Editing an antibody Fv against a molybdopterin synthase sulfur carrier subunit

The target was the molybdopterin synthase sulfur carrier subunit from Roseovarius.

Target sequence: MVQVRIWGSLASATDDQTEVEIEAGTLRELLDGLAEKYPGLKPQLDRGVSVAIDGKVYNDSWFTPIQPDSEVVLLARLRGG

Starting Fv, with each chain numbered sequentially: VH: DVQLQESGPGLVKPSQSLSLTCSVTGYSIRSNYSWNWIRQFPGNKLEWMGYIYPKGGTYYNPSLKNRVSITRDTSKNQFFLKLNSVTAEDTARYYCTRFSPGMDYWGQGTLVTVSA VL: DIVMTQSQKFMSTSVGDRVSITCKASQNVLEALAWYQQKPGQSPKLLIYSADKRYTGVPDRFTGSGSGTDFTLTINNMKSEDLADYFCQQGLRRPKTFGAGTKLELK

Co-folded model of the target and the binder:
Amino acid sequence: MVQVRIWGSLASATDDQTEVEIEAGTLRELLDGLAEKYPGLKPQLDRGVSVAIDGKVYNDSWFTPIQPDSEVVLLARLRGG
Amino acid sequence: DVQLQESGPGLVKPSQSLSLTCSVTGYSIRSNYSWNWIRQFPGNKLEWMGYIYPKGGTYYNPSLKNRVSITRDTSKNQFFLKLNSVTAEDTARYYCTRFSPGMDYWGQGTLVTVSA
Amino acid sequence: DIVMTQSQKFMSTSVGDRVSITCKASQNVLEALAWYQQKPGQSPKLLIYSADKRYTGVPDRFTGSGSGTDFTLTINNMKSEDLADYFCQQGLRRPKTFGAGTKLELK
Repeated sequence: MVQVRIWGSLASATDDQTEVEIEAGTLRELLDGLAEKYPGLKPQLDRGVSVAIDGKVYNDSWFTPIQPDSEVVLLARLRGG
Repeated sequence: DVQLQESGPGLVKPSQSLSLTCSVTGYSIRSNYSWNWIRQFPGNKLEWMGYIYPKGGTYYNPSLKNRVSITRDTSKNQFFLKLNSVTAEDTARYYCTRFSPGMDYWGQGTLVTVSA
Repeated sequence: DIVMTQSQKFMSTSVGDRVSITCKASQNVLEALAWYQQKPGQSPKLLIYSADKRYTGVPDRFTGSGSGTDFTLTINNMKSEDLADYFCQQGLRRPKTFGAGTKLELK
């Protein structure tokens, strides 16, 4: 199980929960698990999200491994910084 | 409606352990958010010490070199800080906080002085 | 660790002025940036989260801007009750880290 922080307004699609658990070993599995557990999140996932894994930001690297103790943060994809 | 309040001894001798309690009212600590300990040193520097998640997972600042532990009692809606092997450098005001993209609720803070 | 730098330790200002306080992160923190106000003898209070979102009850004269590494807190129409210490804090990566603070003084 991976602990995921749901940032900001994204939490409206996860029953207002800002801290959730998803069974996942890769970024692909994480996003698929989020969409399965929280179907309301799927439109936002389709529009694009950023995922920070231990502080490194990933937008499209689906096979990126995730460790059980990794800090995972899900954010809406915003403007480039 | 949500309130956090720190309690514990204000004076601790060097080499002993500092133990603090955060009592939370108006929100269940197992429902959401991360629950944090932050300290503020003389000179106002703020240092995040660690947090506990609703399911009980904990993460700590590596700078504390494994001296810190955070535990909880969900039946009392309290979470706790233990800091081992304290020195005068651990003298600070200790806060408990709730993180919701930002520390939105803070306790009043409790001053802990480490002195012989 | 992500270092948060507030290069201005002190700022002198007057009632009615527009004040800008800066914060720089040593690496990209996206919008995971918060600002806190702390008055003497009080706990810090959240002003801005997610770089530009005003927390409940915060007057609209406080605005946050920036993303990535460069962030600004702006106070429009400065009031005497705004004299305080201001801290930035990144929340993207453990350990969560704070800037050293900027003290706003009336002059």

All structures and binding effects described here were computed, and none was tested by experiment.

1. The first variant combined heavy Tyr59Trp + light Leu92Asn. Tyr59, in CDR-H2, grazed target Pro68 and Asp69, while Leu92, in CDR-L3, rested on target Ala52 and Val73. Following these edits, the target was predicted to be bound far worse than by the starting design, which remained the current lead. No reliable binding arrangement emerged. A polar amide may have suited the nonpolar patch poorly, or tryptophan may have been too bulky.

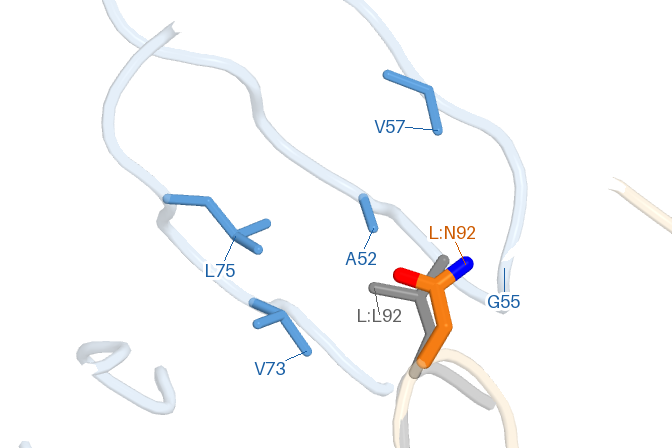
Light Leu92Asn laid onto the earlier design's pose near target Ala52, Val73 and Leu75, with the old side chain gray, the new one orange and target residues blue. Throughout, dashed lines are the polar contacts of just the one model drawn; the discussion ignores those that don't recur across predictions.

2. The next edits were heavy Tyr53Leu + light Glu31Met. Tyr53, in CDR-H2, lay against target Gln3 and Glu19, and Glu31, in CDR-L1, against target Leu78. Predicted binding stayed about level, and neither edit was kept. Both replacements met the same partners, although heavy Phe99 lost contact with target Arg5. These sites seemed to tolerate sizable nonpolar side chains.

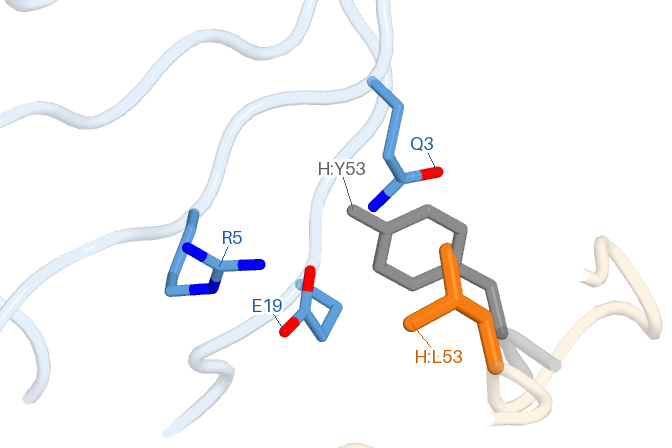
Heavy Tyr53Leu with target Gln3, Arg5 and Glu19.

3. Heavy Tyr59Phe removed the hydroxyl from the ring that skimmed target Pro68 and Asp69. Its computed effect was to strengthen binding, and the variant became the current lead. Phe59 settled against target Gln3 and Asp69. Without a hydroxyl needing water or a hydrogen-bond partner, the ring could probably sit more snugly.

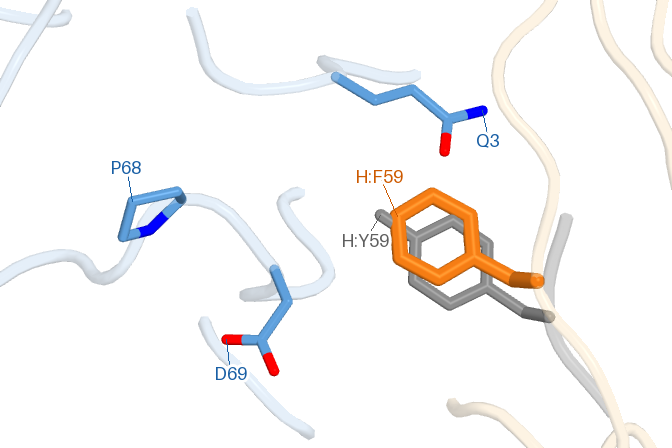
Heavy Tyr59Phe with target Gln3, Pro68 and Asp69.

4. Light Gly91Phe added a ring in CDR-L3, where glycine made only glancing contact with target Arg5 and Trp7. The target was predicted to be held far more weakly than by the current lead, and the edit was dropped. The complex could not be modeled with confidence. There may have been no room for the ring, or the loop may have needed glycine's backbone freedom.

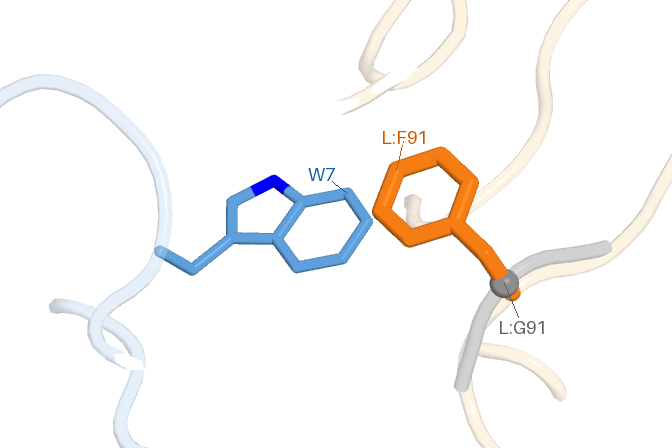
Light Gly91Phe laid onto the earlier design's pose near target Trp7.

5. Heavy Phe59Leu exchanged the ring lying against target Gln3 and Asp69 for a branched side chain. Modeled binding fell steeply, so Phe59 stayed. The antibody's placement became uncertain. Since both residues are hydrophobic, the flat shape and reach of the ring probably mattered.

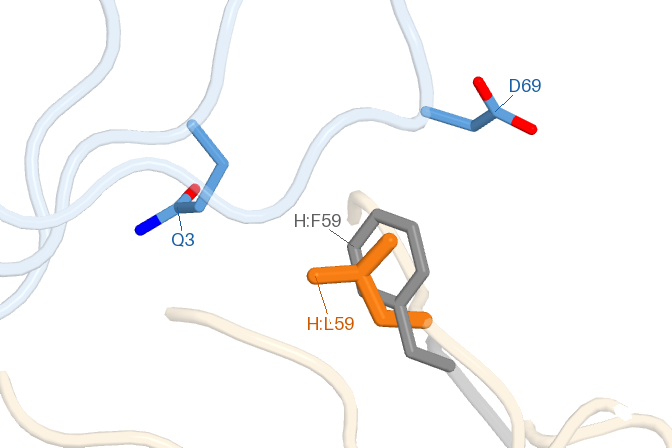
Heavy Phe59Leu with target Gln3 and Asp69.

6. Light Leu92Ser + Arg94Ile altered CDR-L3 twice. Leu92 covered target Ala52 and Val73. Arg94 hydrogen-bonded to the backbone of target Asp69, lay along target Glu71 and bonded to it through its own backbone. The pair was predicted to weaken binding greatly and was discarded. No dependable complex was obtained. Serine offers little nonpolar surface and isoleucine lacks arginine's hydrogen-bond donors, so either edit could have been responsible.

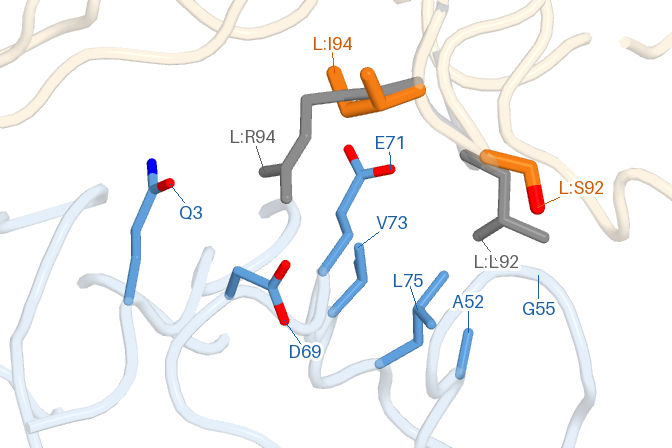
Light Leu92Ser + Arg94Ile laid onto the earlier design's pose near target Ala52, Asp69, Glu71 and Val73.

7. Heavy Tyr53Asn shortened a residue that in the current lead touched target Gln3, Glu19 and Glu21, hydrogen-bonding to the last. Following this edit, weaker binding was expected, and tyrosine was retained. Asn53 bonded to Gln3 and still met Glu19 but no longer reached Glu21. Light Gly91 gained a backbone bond to target Arg5, while light Arg94 lost its bond to target Asp69. Given the earlier tolerance of leucine, lost nonpolar surface was a likelier cause than the missing hydroxyl.

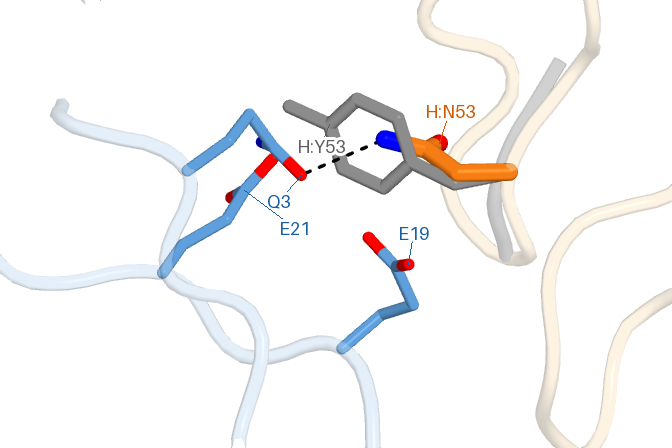
Heavy Tyr53Asn with target Gln3, Glu19 and Glu21.

8. Light Gly91Trp placed the largest side chain where glycine brushed target Arg5 and Trp7. Predicted binding dropped sharply, and the current lead stood. As with phenylalanine, the model gave no trustworthy arrangement, again suggesting a cramped site or a backbone that required glycine.

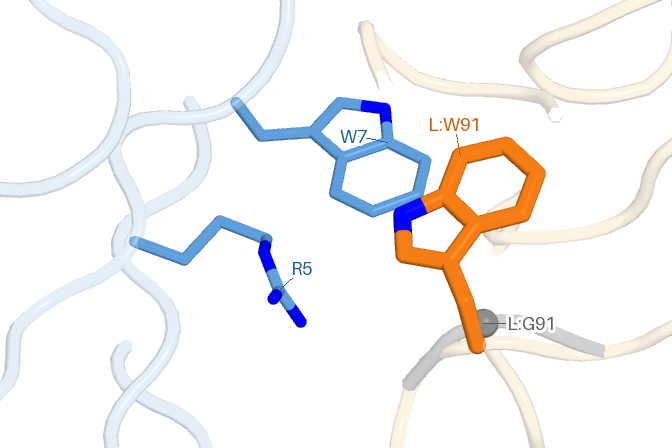
Light Gly91Trp laid onto the earlier design's pose near target Arg5 and Trp7.

9. Heavy Tyr51Asn replaced a CDR-H2 residue that leaned on target Gln3 and hydrogen-bonded to it. The computed effect was a severe weakening, so the edit was set aside. The binding geometry was left unresolved. Asparagine can also form hydrogen bonds, but it probably fell short of the target and left the ring's space unfilled.

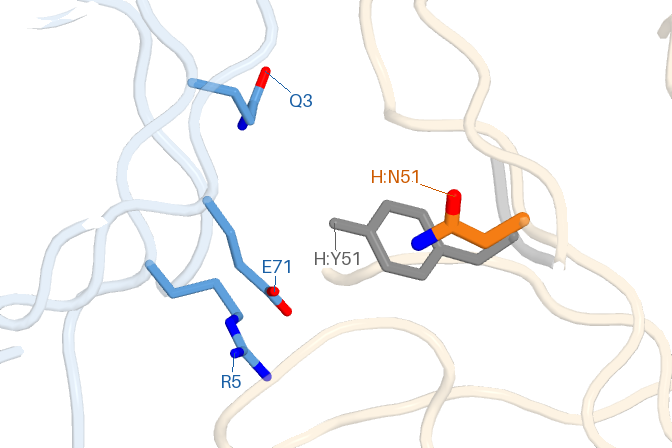
Heavy Tyr51Asn with target Gln3, Arg5 and Glu71.

10. Heavy Pro101Trp enlarged a CDR-H3 residue that sat against target Trp7. The target was predicted to be bound better than by the current lead, and the edit was carried forward. Trp101 kept that contact, spread over target Gly8, Ala11 and Thr18, and hydrogen-bonded to the backbone of target Ile6. Light Gly91 also gained a backbone bond to target Arg5. The indole apparently filled unused space, supplying both a broad nonpolar face and a hydrogen-bond donor.

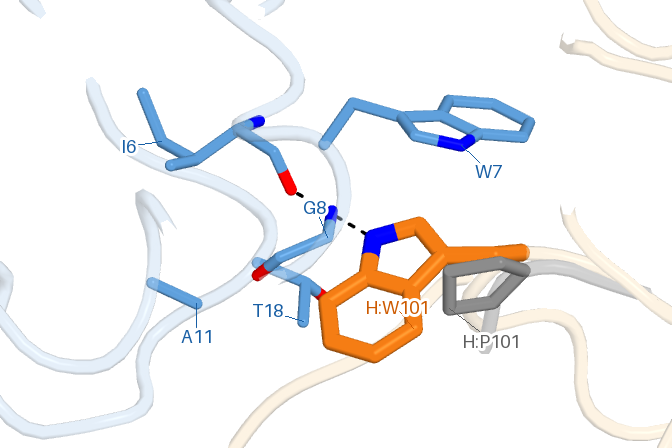
Heavy Pro101Trp with target Ile6, Trp7, Gly8, Ala11 and Thr18.

11. Heavy Asn32Gly removed a CDR-H1 side chain. Asn32 touched target Gln17 and hydrogen-bonded to the backbone of target Asp16 and Thr18, as well as to the Thr18 side chain. Modeled binding went far down, and Asn32 was kept. The antibody could not be placed reliably, plausibly because the amide had anchored this loop to the target's exposed backbone.

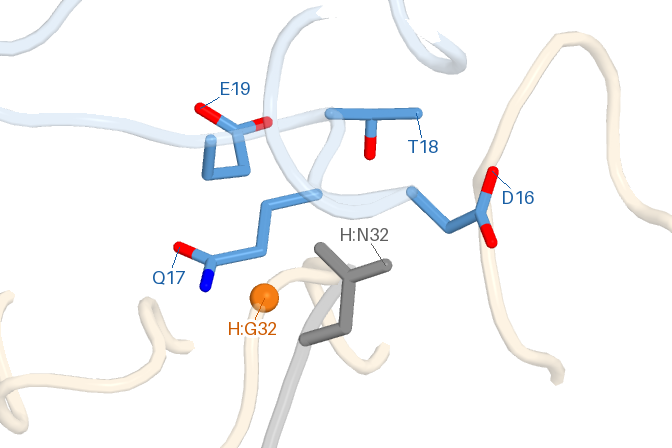
Heavy Asn32Gly with target Asp16, Gln17, Thr18 and Glu19.

12. Heavy Tyr33Lys + Tyr53Phe changed a CDR-H1 ring resting on target Thr18 and the CDR-H2 ring then touching target Gln3. Together they were predicted to weaken binding greatly, and neither was adopted. No convincing complex resulted. Because position 53 had accepted leucine, the swap of a ring for a flexible, charged lysine at 33 was the stronger suspect, though it was not tried alone.

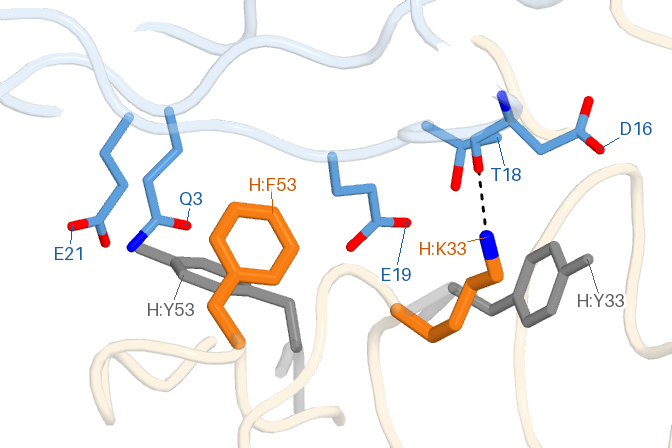
Heavy Tyr33Lys + Tyr53Phe with target Gln3, Thr18 and Glu19.

13. Heavy Ser34Gly trimmed a CDR-H1 residue in marginal contact with target Glu19. Following the edit, far poorer binding was expected than with the current lead, which was retained. Gly34 made the same faint contact, so the contacts did not explain the loss. Serine may have helped to hold the loop's shape.

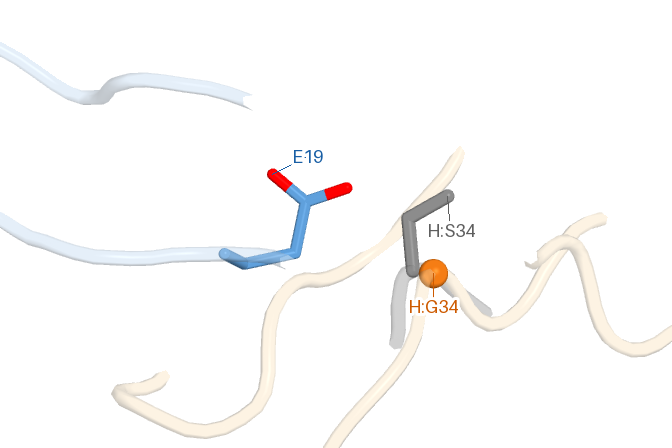
Heavy Ser34Gly with target Glu19.

14. Heavy Ser31Arg lengthened a CDR-H1 residue whose backbone hydrogen-bonded to target Gln17. Predicted binding was essentially unchanged, and the edit was not taken up. Arg31 lacked that bond and only skirted Gln17, suggesting that this position contributed little.

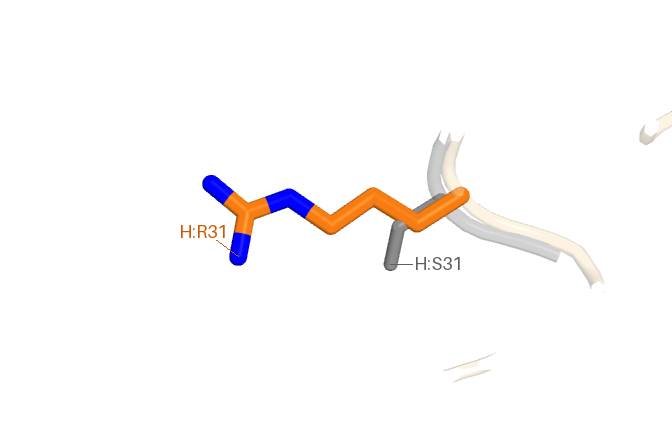
Heavy Ser31Arg, with no target residue close enough to be drawn.

15. Heavy Arg30Ala + Gly57Lys changed residues in CDR-H1 and CDR-H2 that had no persistent target contact. Their computed effect was to strengthen binding, and both entered the current lead. Ala30 remained clear of the target. Lys57 lay along target Gln3, hydrogen-bonded to the backbone of target Pro68 and formed a salt bridge with target Asp69. Heavy Tyr51 gained a bond to target Glu71, while heavy Ser31 lost its bond to target Gln17. A long cation reaching an acidic loop offered a plausible explanation, but neither edit was isolated.

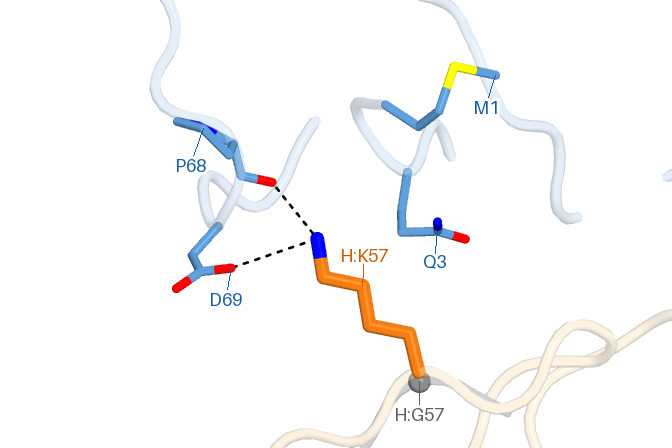
Heavy Gly57Lys with target Met1, Gln3, Pro68 and Asp69.

16. Light Leu92Phe put an aromatic ring in place of the leucine on target Ala52 and Val73. The target was predicted to be bound far less well, so leucine stayed. Phe92 met Ala52 and target Gly55 and made a backbone bond to target Arg5, but left Val73. Despite new contacts from heavy Ser31, Lys57 and Trp101, heavy Tyr51 lost its bonds to target Arg5 and Glu71, and heavy Phe99 lost contact with Arg5. The ring probably fitted the patch poorly and disturbed the center of the interface.

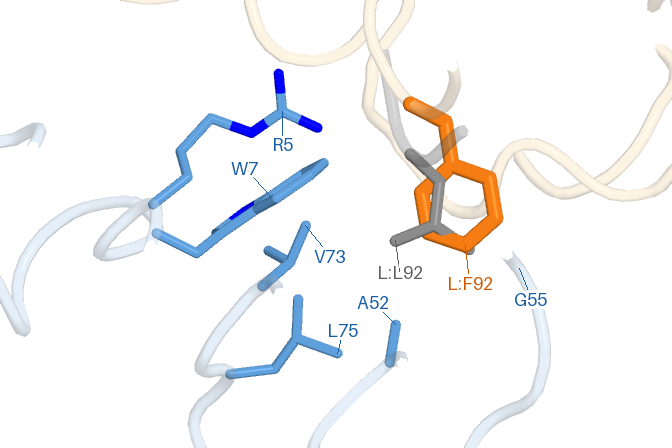
Light Leu92Phe with target Arg5, Ala52, Gly55 and Val73.

17. Heavy Asn32Ser shortened the residue that now hydrogen-bonded to the backbone of target Asp16, Thr18 and Glu19 and to the Thr18 side chain, while touching target Gln17. Modeled binding declined, and the edit was rejected. Ser32 preserved these contacts except the bond to Asp16, and heavy Tyr51 lost its bond to target Glu71. The loss was milder than with glycine, consistent with a hydroxyl doing part of the amide's work.

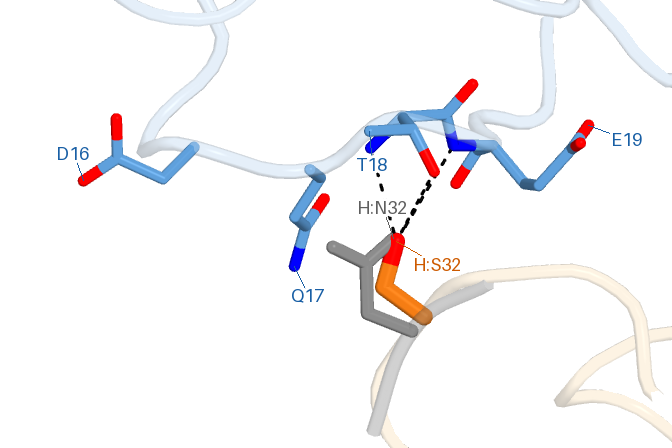
Heavy Asn32Ser with target Asp16, Gln17, Thr18 and Glu19.

18. Heavy Ser34Asn + light Leu92Phe changed the serine grazing target Glu19 and the leucine covering target Ala52 and Val73. The predicted result was much weaker binding, leaving the current lead in place. Asn34 hydrogen-bonded to Glu19, but heavy Tyr53 lost contact with it. Phe92 again traded Val73 for target Gly55, and heavy Tyr51 again lost its bonds to target Arg5 and Glu71. Phe92 alone had been similarly damaging, so the effect of Asn34 remained unclear.

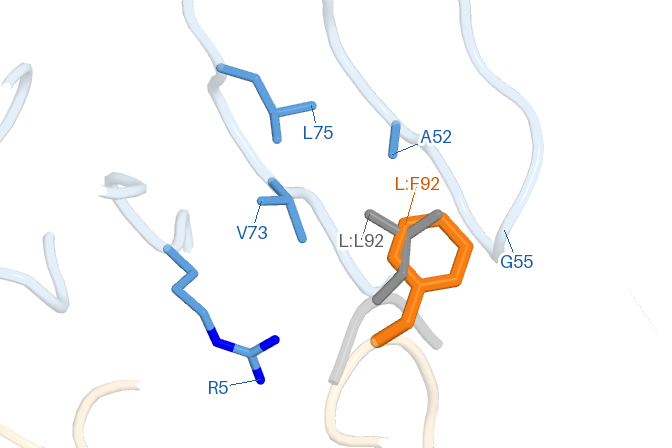
Light Leu92Phe with target Arg5, Ala52, Gly55 and Val73.

The best design overall was variant 15, carrying heavy Arg30Ala + Gly57Lys + Tyr59Phe + Pro101Trp. Its interface was modeled with confidence, and it was predicted to bind far better than the starting Fv.

Final sequence: VH: DVQLQESGPGLVKPSQSLSLTCSVTGYSIASNYSWNWIRQFPGNKLEWMGYIYPKGKTFYNPSLKNRVSITRDTSKNQFFLKLNSVTAEDTARYYCTRFSWGMDYWGQGTLVTVSA VL: DIVMTQSQKFMSTSVGDRVSITCKASQNVLEALAWYQQKPGQSPKLLIYSADKRYTGVPDRFTGSGSGTDFTLTINNMKSEDLADYFCQQGLRRPKTFGAGTKLELK

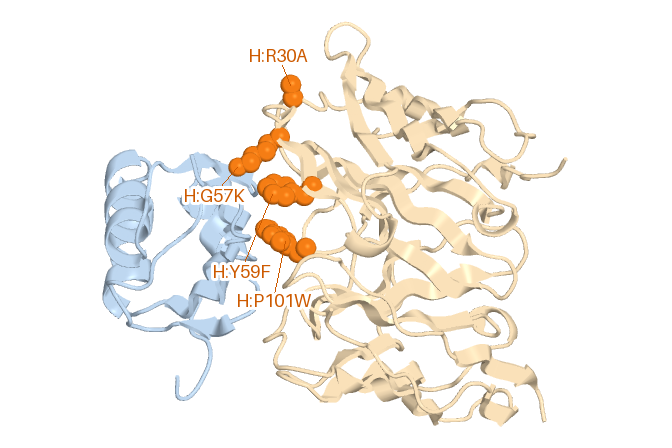
The whole final complex, with the target pale blue, the antibody pale orange and side chains that differ from the start as orange spheres.

The predictions favored a distinct chemistry for each part of this target. Around target Trp7, they favored tryptophan at heavy 101, beside the unchanged heavy Phe99. The target's Asp16 to Glu19 stretch was best served by the amide of heavy Asn32, with Tyr33 and Ser34 left in place. Near target Gln3, Arg5 and Glu71, they favored the long, hydrogen-bonding heavy Tyr51 and a sizable residue at heavy 53. Target Asp69 suited phenylalanine at heavy 59 and, on evidence from paired edits, cations at heavy 57 and light 94. The nonpolar patch at target Ala52 and Val73 preferred leucine at light 92.

The changes to avoid, by the same predictions, were bulky rings at light 91, phenylalanine and probably small polar residues at light 92, glycine at heavy 34, and shorter side chains at heavy 32, 51 and 59 or asparagine at heavy 53. Added bulk was favored where it found open surface and left the existing contacts intact.